Scientist: The target is the chemotaxis protein CheD from Geobacter sp.: MSRIVSVGISEFRVAAAPAILVTYGLGSCVGIALYDPVALTGGLAHTLLPAPVRALEHAEKSAKFTCWAVGLMVEELVKCGCASDHLVAKLAGGATMFEPQHRSTHGGIGERNVSAAREALERCGIPLVAEDTGDDYGRSLEFNTATGFIMVRALQRPIKQL

The starting minibinder is: MKKSREQIEKEYFQAQYFAEKAYFILENYPDISKEDKEILLDLLLDASDDVDKFMENKDKYQEVIDKYLQ

Computed backbone of the complex, before any changes:
Amino acid sequence: MSRIVSVGISEFRVAAAPAILVTYGLGSCVGIALYDPVALTGGLAHTLLPAPVRALEHAEKSAKFTCWAVGLMVEELVKCGCASDHLVAKLAGGATMFEPQHRSTHGGIGERNVSAAREALERCGIPLVAEDTGDDYGRSLEFNTATGFIMVRALQRPIKQL
Amino acid sequence: MKKSREQIEKEYFQAQYFAEKAYFILENYPDISKEDKEILLDLLLDASDDVDKFMENKDKYQEVIDKYLQ
Repeated sequence: MSRIVSVGISEFRVAAAPAILVTYGLGSCVGIALYDPVALTGGLAHTLLPAPVRALEHAEKSAKFTCWAVGLMVEELVKCGCASDHLVAKLAGGATMFEPQHRSTHGGIGERNVSAAREALERCGIPLVAEDTGDDYGRSLEFNTATGFIMVRALQRPIKQL
Repeated sequence: MKKSREQIEKEYFQAQYFAEKAYFILENYPDISKEDKEILLDLLLDASDDVDKFMENKDKYQEVIDKYLQ
């Protein structure tokens, strides 16, 4: 019987099977799922910002920053018995929810979150095996640690499985 | 009082939207006043760590955003 583990904005959680990690309200945020299919253990992060800006240079490392979230999850997953070289990643979110007038040469926060996640995964040597990113709509995720599958829900859209 | 899933999602979307604007202003307006900078940093902290507190202060955050983004 699977327990439900809720992941709020700017945090991550890890859980072994049988558990379903859930998060709501992925707009420009990204959801980063890491999974060890041998240990049947996963982590889900719901980030907020790509990286600290200069004004936040003293910020404590946390899952609010996409650039830090992957490394923090890997540390916790290894403590829970995962092998870092077993981990695979799935990514969702990073939408442009509002048509911002300040959407300039650097792209919106959603695009920057996706880029930060890809870079962090590459630095950790973790393959990105599926994604549902970008576009202009919000998402919620249900990540089943028994199967490794993610159900992506969006308003008035078919459920997508990653 | 219990919040519905839909209310949580709505508040998360609002927090993300405000955080995006604050992040843009902090990156692109080096001449921002000390007072406005501190308010936008509080916005980012609340949006990430305490969405209820963010919602309580949303009007204050909006006032500062409107000074820089038209």

Colleague: Every structure and effect here is a prediction, with no binding measurements behind it.

Scientist: What does E20I+Y23W+L41S do to the binder?

Colleague: It is expected to hurt badly. In helix 1, Trp23 keeps the tyrosine's hydrogen bond to the target's Ala51 backbone but loses Ile109, which Ile20 still touches. In helix 2, small Ser41 gives up leucine's contact with the target's Leu56. Lost hydrophobic packing may contribute, though no swap is isolated.

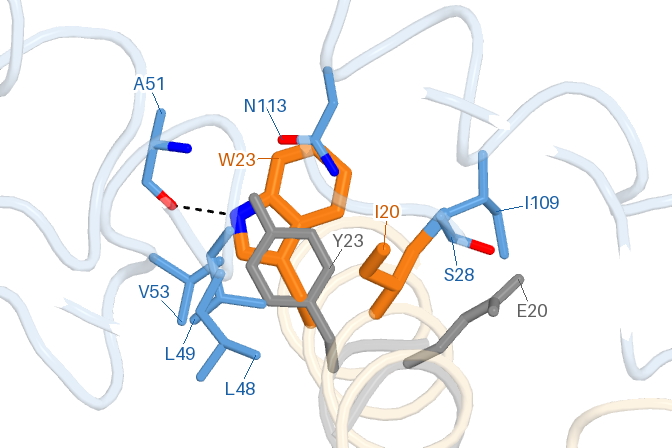
Y23W and E20I near the target's Ser28, Ala51 and Ile109, with old side chains gray, new ones orange and target residues blue. Throughout, dashed lines are the polar contacts of just the one model drawn; some don't hold up in repeat predictions, and the text doesn't count them.

Scientist: And Q16K+A19S+L41F+L69P?

Colleague: A large loss is expected, with no reliable placement on the target. The original Gln16 hydrogen-bonds to the backbone of the target's Gly25, Gly27, Ser28 and Cys29. An amide both donates and accepts hydrogen bonds, while lysine only donates, so that swap is a suspect.

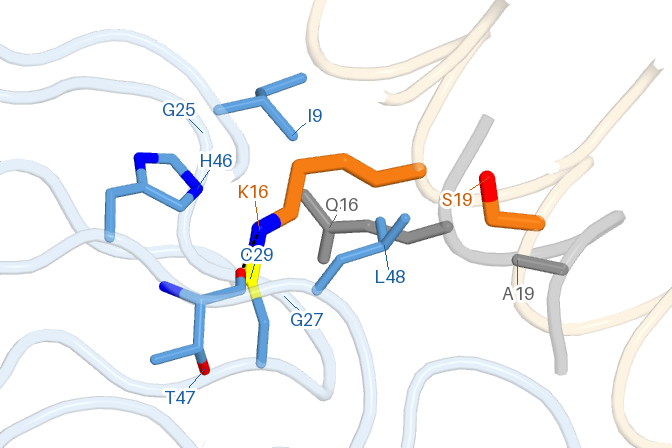
Q16K and A19S near the target's Gly25, Gly27, Cys29 and Leu48.

Scientist: What about Y29F?

Colleague: It should make little difference. This binder loop position has no lasting target contact, with or without the hydroxyl.

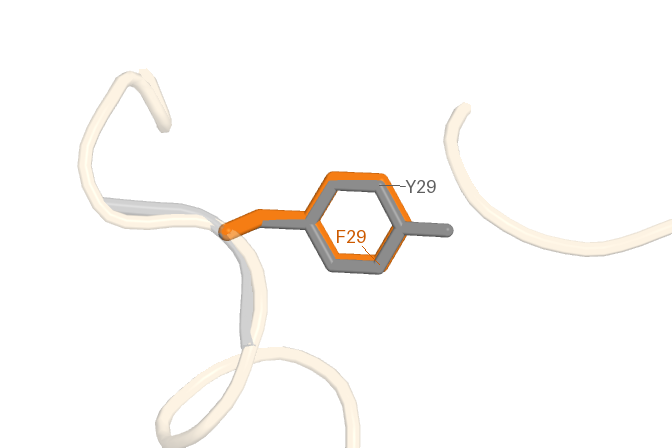
Y29F, with no target residue close enough to draw.

Scientist: How does E9R+E20R+L26F+K37R fare?

Colleague: It is expected to hurt severely, and the binder finds no convincing position. Originally, Glu9 lies against the target's Tyr24 and Gly25, Glu20 against Ile109, and Leu26 and Lys37 near Ala55. Reversing two charges could be disruptive, but there are no new contacts to judge from.

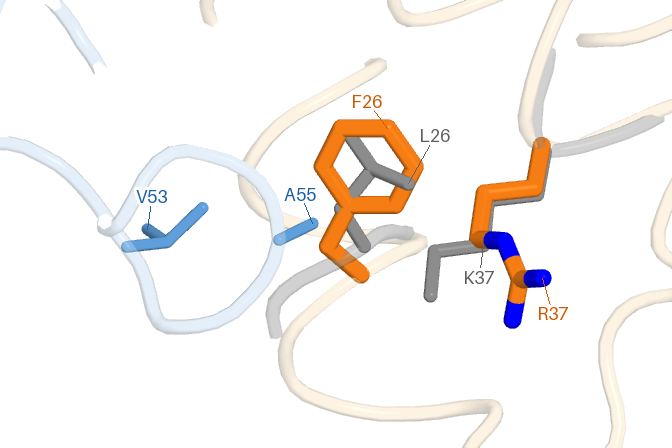
K37R and L26F laid onto the earlier pose, near the target's Val53 and Ala55.

Scientist: And K21R?

Colleague: That is expected to help, and it becomes the working design. Lys21 in helix 1 has no stable target contact, whereas arginine grazes the target's Phe98. Its flat guanidinium group can suit an aromatic neighbour, but so faint a contact explains little.

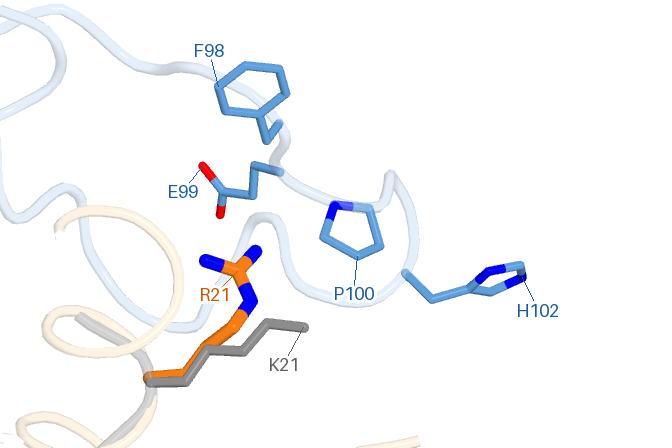
K21R near the target's Phe98, Glu99 and Pro100.

Scientist: What happens with R21K+S48G+D49K?

Colleague: No real change is expected, so Arg21 stays. In helix 2, Gly48 keeps a backbone hydrogen bond to the target's Ser10, but both it and Lys49 lose their predecessors' bonds to the target's Lys64. The binder's Leu44 gains a backbone hydrogen bond there, perhaps compensating.

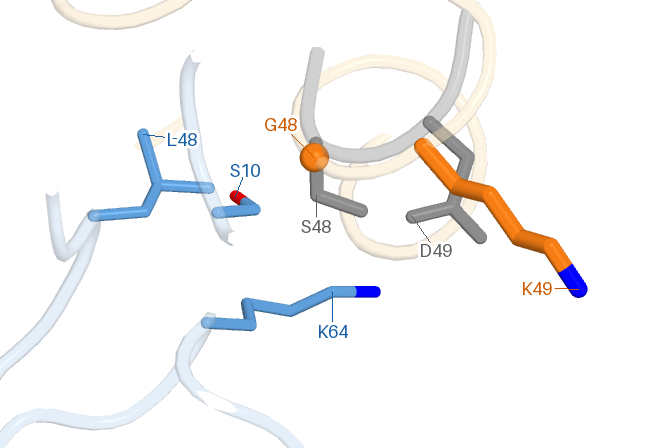
S48G and D49K near the target's Ser10, Leu48 and Lys64.

Scientist: How about Q16L+Y17W+Y23L+L26V?

Colleague: These are expected to hurt greatly, and the binder shifts. Leucine side chains cannot form the hydrogen bonds that Gln16 and Tyr23 make to the target's backbone. Trp17 also loses the tyrosine's contact with the target's Phe98, and Val26 falls clear of Val53. The missing hydrogen bonds are a plausible cause.

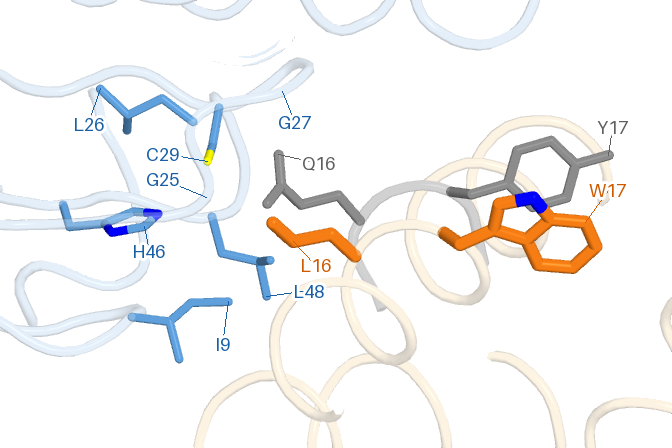
Q16L and Y17W near the target's Ile9, Gly25, Gly27 and Cys29.

Scientist: And E20D+E27R+L69S?

Colleague: The expected harm is large. Glu27 in helix 1 forms a salt bridge with the target's Arg112, and Arg27 puts a positive charge there instead, so repulsion probably contributes. Asp20 still meets the target's Ile109, while Ser69 only brushes Gln101 and His102.

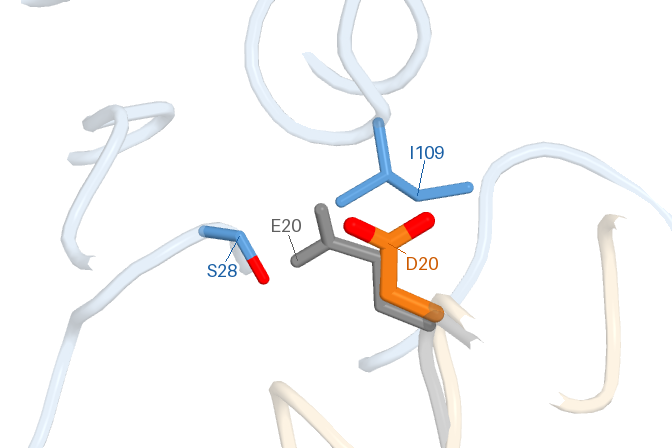
E20D near the target's Ser28 and Ile109.

Scientist: What does F13Y do?

Colleague: It is expected to be neutral and is not kept. Either ring in helix 1 rests against the target's Gly25, Gly27, Met97 and Gly138. Tyrosine loses Leu26, and its hydroxyl gains no hydrogen bond.

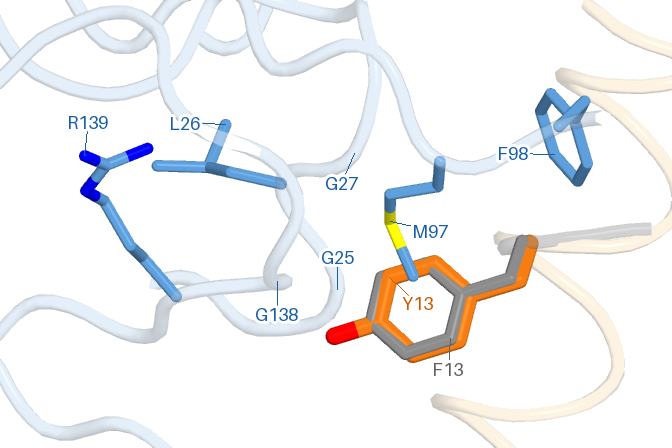
F13Y near the target's Gly25, Gly27, Met97 and Gly138.

Scientist: What about R5L+F24S+E27D+L69E?

Colleague: That is expected to hurt a great deal. Asp27 keeps the charge but loses the salt bridge to the target's Arg112, presumably because it is shorter. Leu5 stays against the target's Tyr24 without arginine's hydrogen bond to Ser140. The binder's Tyr12 and Gln16 also lose hydrogen bonds, so the cause may be shared.

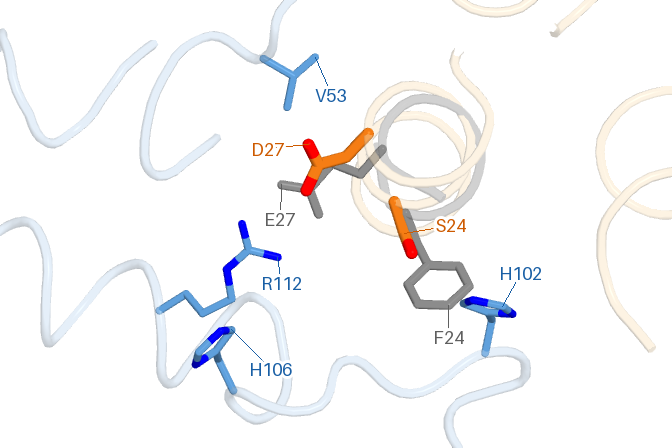
E27D and F24S near the target's Val53, His102 and Arg112.

Scientist: And F13Y+A19S+L45E?

Colleague: Together they are expected to help, and all enter the working design. Ser19 touches the target's Leu48 as alanine does, and Glu45, like leucine, only skims Lys64. Tyr13 is neutral alone. Elsewhere, the binder's Gln16 gains contact with the target's Gly27, and Leu44 and Ser48 gain hydrogen bonds, so a subtle reseating may be responsible.

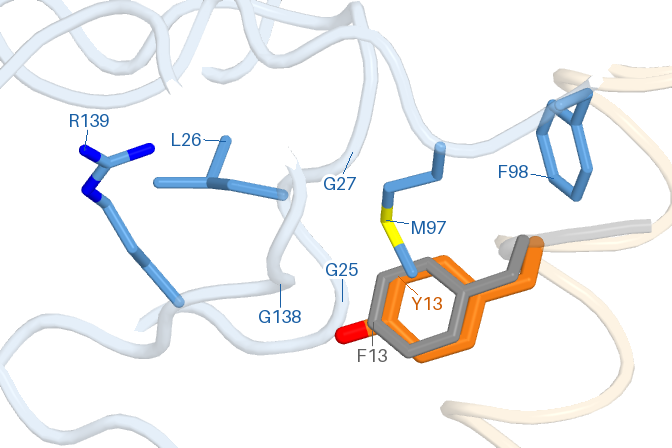
F13Y near the target's Gly25, Gly27, Phe98 and Gly138.

Scientist: How does M1G+R5I+D49K+V51I do?

Colleague: This set is expected to help and is carried forward. Asp49, by now hardly touching the target's Lys64, becomes a lysine that forms a salt bridge with Glu60. Ile5 keeps contact with the target's Tyr24, and the binder's Glu9 takes over the hydrogen bond to Ser140. Positions 1 and 51 stay off the interface. The new bridge may contribute, although D49K forms none in the earlier combination.

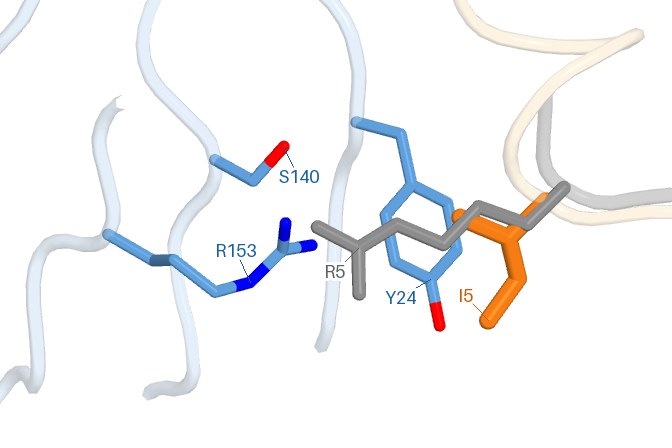
R5I near the target's Tyr24, Ser140 and Arg153.

Scientist: What comes of A15F+S19W+Y23L+S48I?

Colleague: A steep decline is expected. Phe15, Trp19 and Ile48 all add hydrophobic contact around the target's Leu48. However, Leu23 loses the tyrosine's hydrogen bond to the target's Ala51, and the binder's Tyr12 loses its bond to Ile9. Extra bulk apparently fails to make up for them.

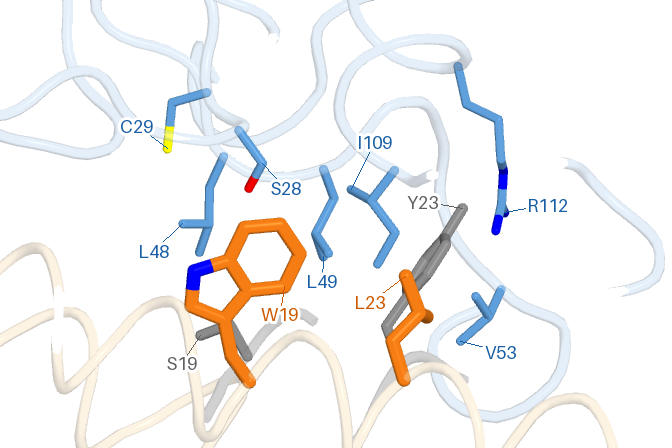
Y23L and S19W near the target's Leu48, Leu49, Val53 and Ile109.

Scientist: And E20R+L41A+S48R+L69V?

Colleague: It is expected to hurt substantially. Arg20 keeps glutamate's hydrogen bond to the target's Ser28 and even adds a salt bridge with Glu99. But Arg48 brings positive charge close to the target's Lys64, Ala41 loses Ala55, and Val69 loses His102. Those costs may outweigh the bridge.

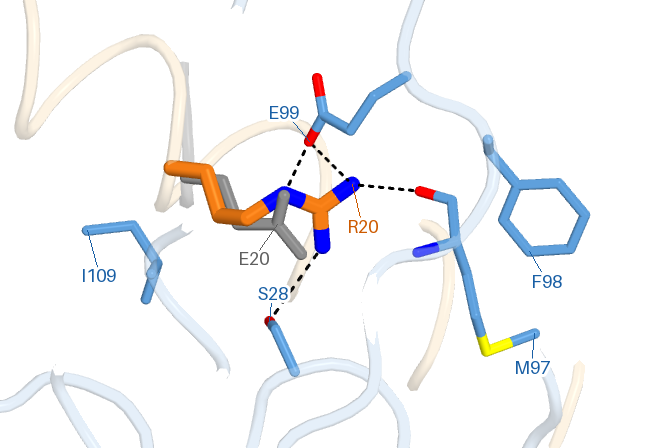
E20R near the target's Ser28, Met97, Glu99 and Ile109.

Scientist: What about E20K+R21I+Y23K+E45Q?

Colleague: Here the expected loss is heavy, with no dependable binding arrangement. Tyr23 normally fits among the target's Leu49, Pro50, Val53 and Ile109. Flexible, charged lysine is probably a poor substitute there, though the other swaps could matter too.

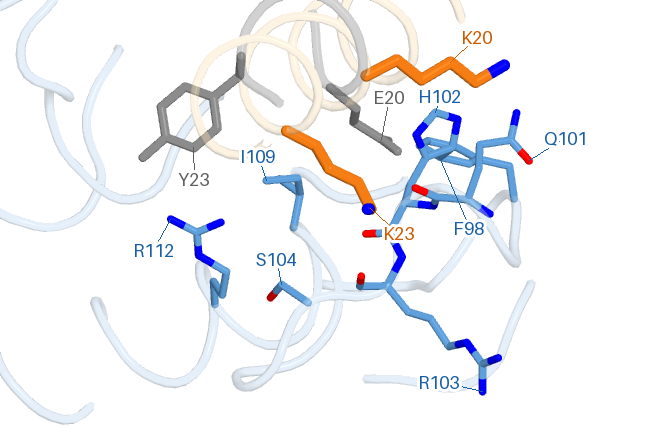
Y23K and E20K laid onto the earlier pose, near the target's Phe98, Ile109 and Arg112.

Scientist: And E63K?

Colleague: The outcome is expected to stay about level, so Glu63 remains. Neither side chain at this helix 3 position holds a target contact.

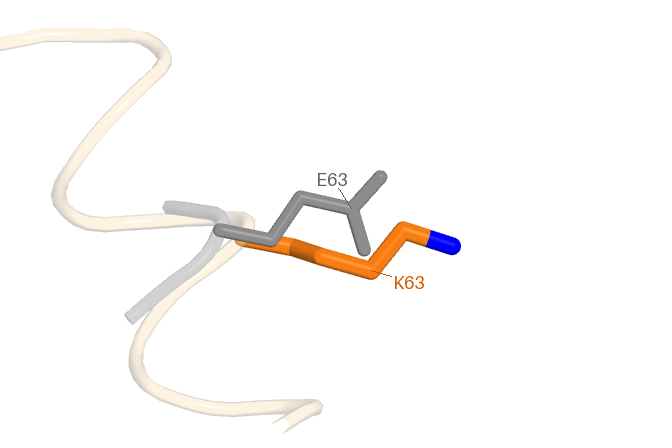
E63K, with no target residue close enough to draw.

Scientist: Which design is best overall?

Colleague: The one carrying M1G+R5I+F13Y+A19S+K21R+L45E+D49K+V51I, predicted to be far better than the start, with a confidently modelled interface: GKKSIEQIEKEYYQAQYFSERAYFILENYPDISKEDKEILLDLLEDASKDIDKFMENKDKYQEVIDKYLQ

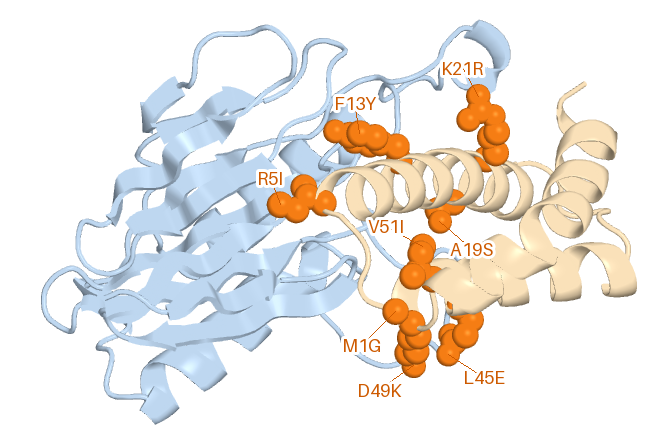
The final complex, target pale blue and binder pale orange, with side chains that differ from the start as orange spheres.

Scientist: So what does CheD want from a binder?

Colleague: The predictions favor a first helix with Gln16 bonding to the target's backbone around Gly25 to Cys29, flanked by aromatic rings at binder positions 12, 13 and 17. They also favor Glu20 by the target's Ser28, Tyr23 joining hydrophobic packing to a hydrogen bond with Ala51, and Glu27 long enough to reach Arg112. Arginine is preferred to lysine at binder position 21.

On helix 2, they favor Leu41 and Leu44 against the target's Leu56, a small residue at 48, and possibly Lys49 facing Glu60. They argue against positive charge beside the target's Arg112 or Lys64, and against trading hydrogen bonds for hydrophobic bulk. Most of these preferences are inferred from combined swaps, so each remains tentative.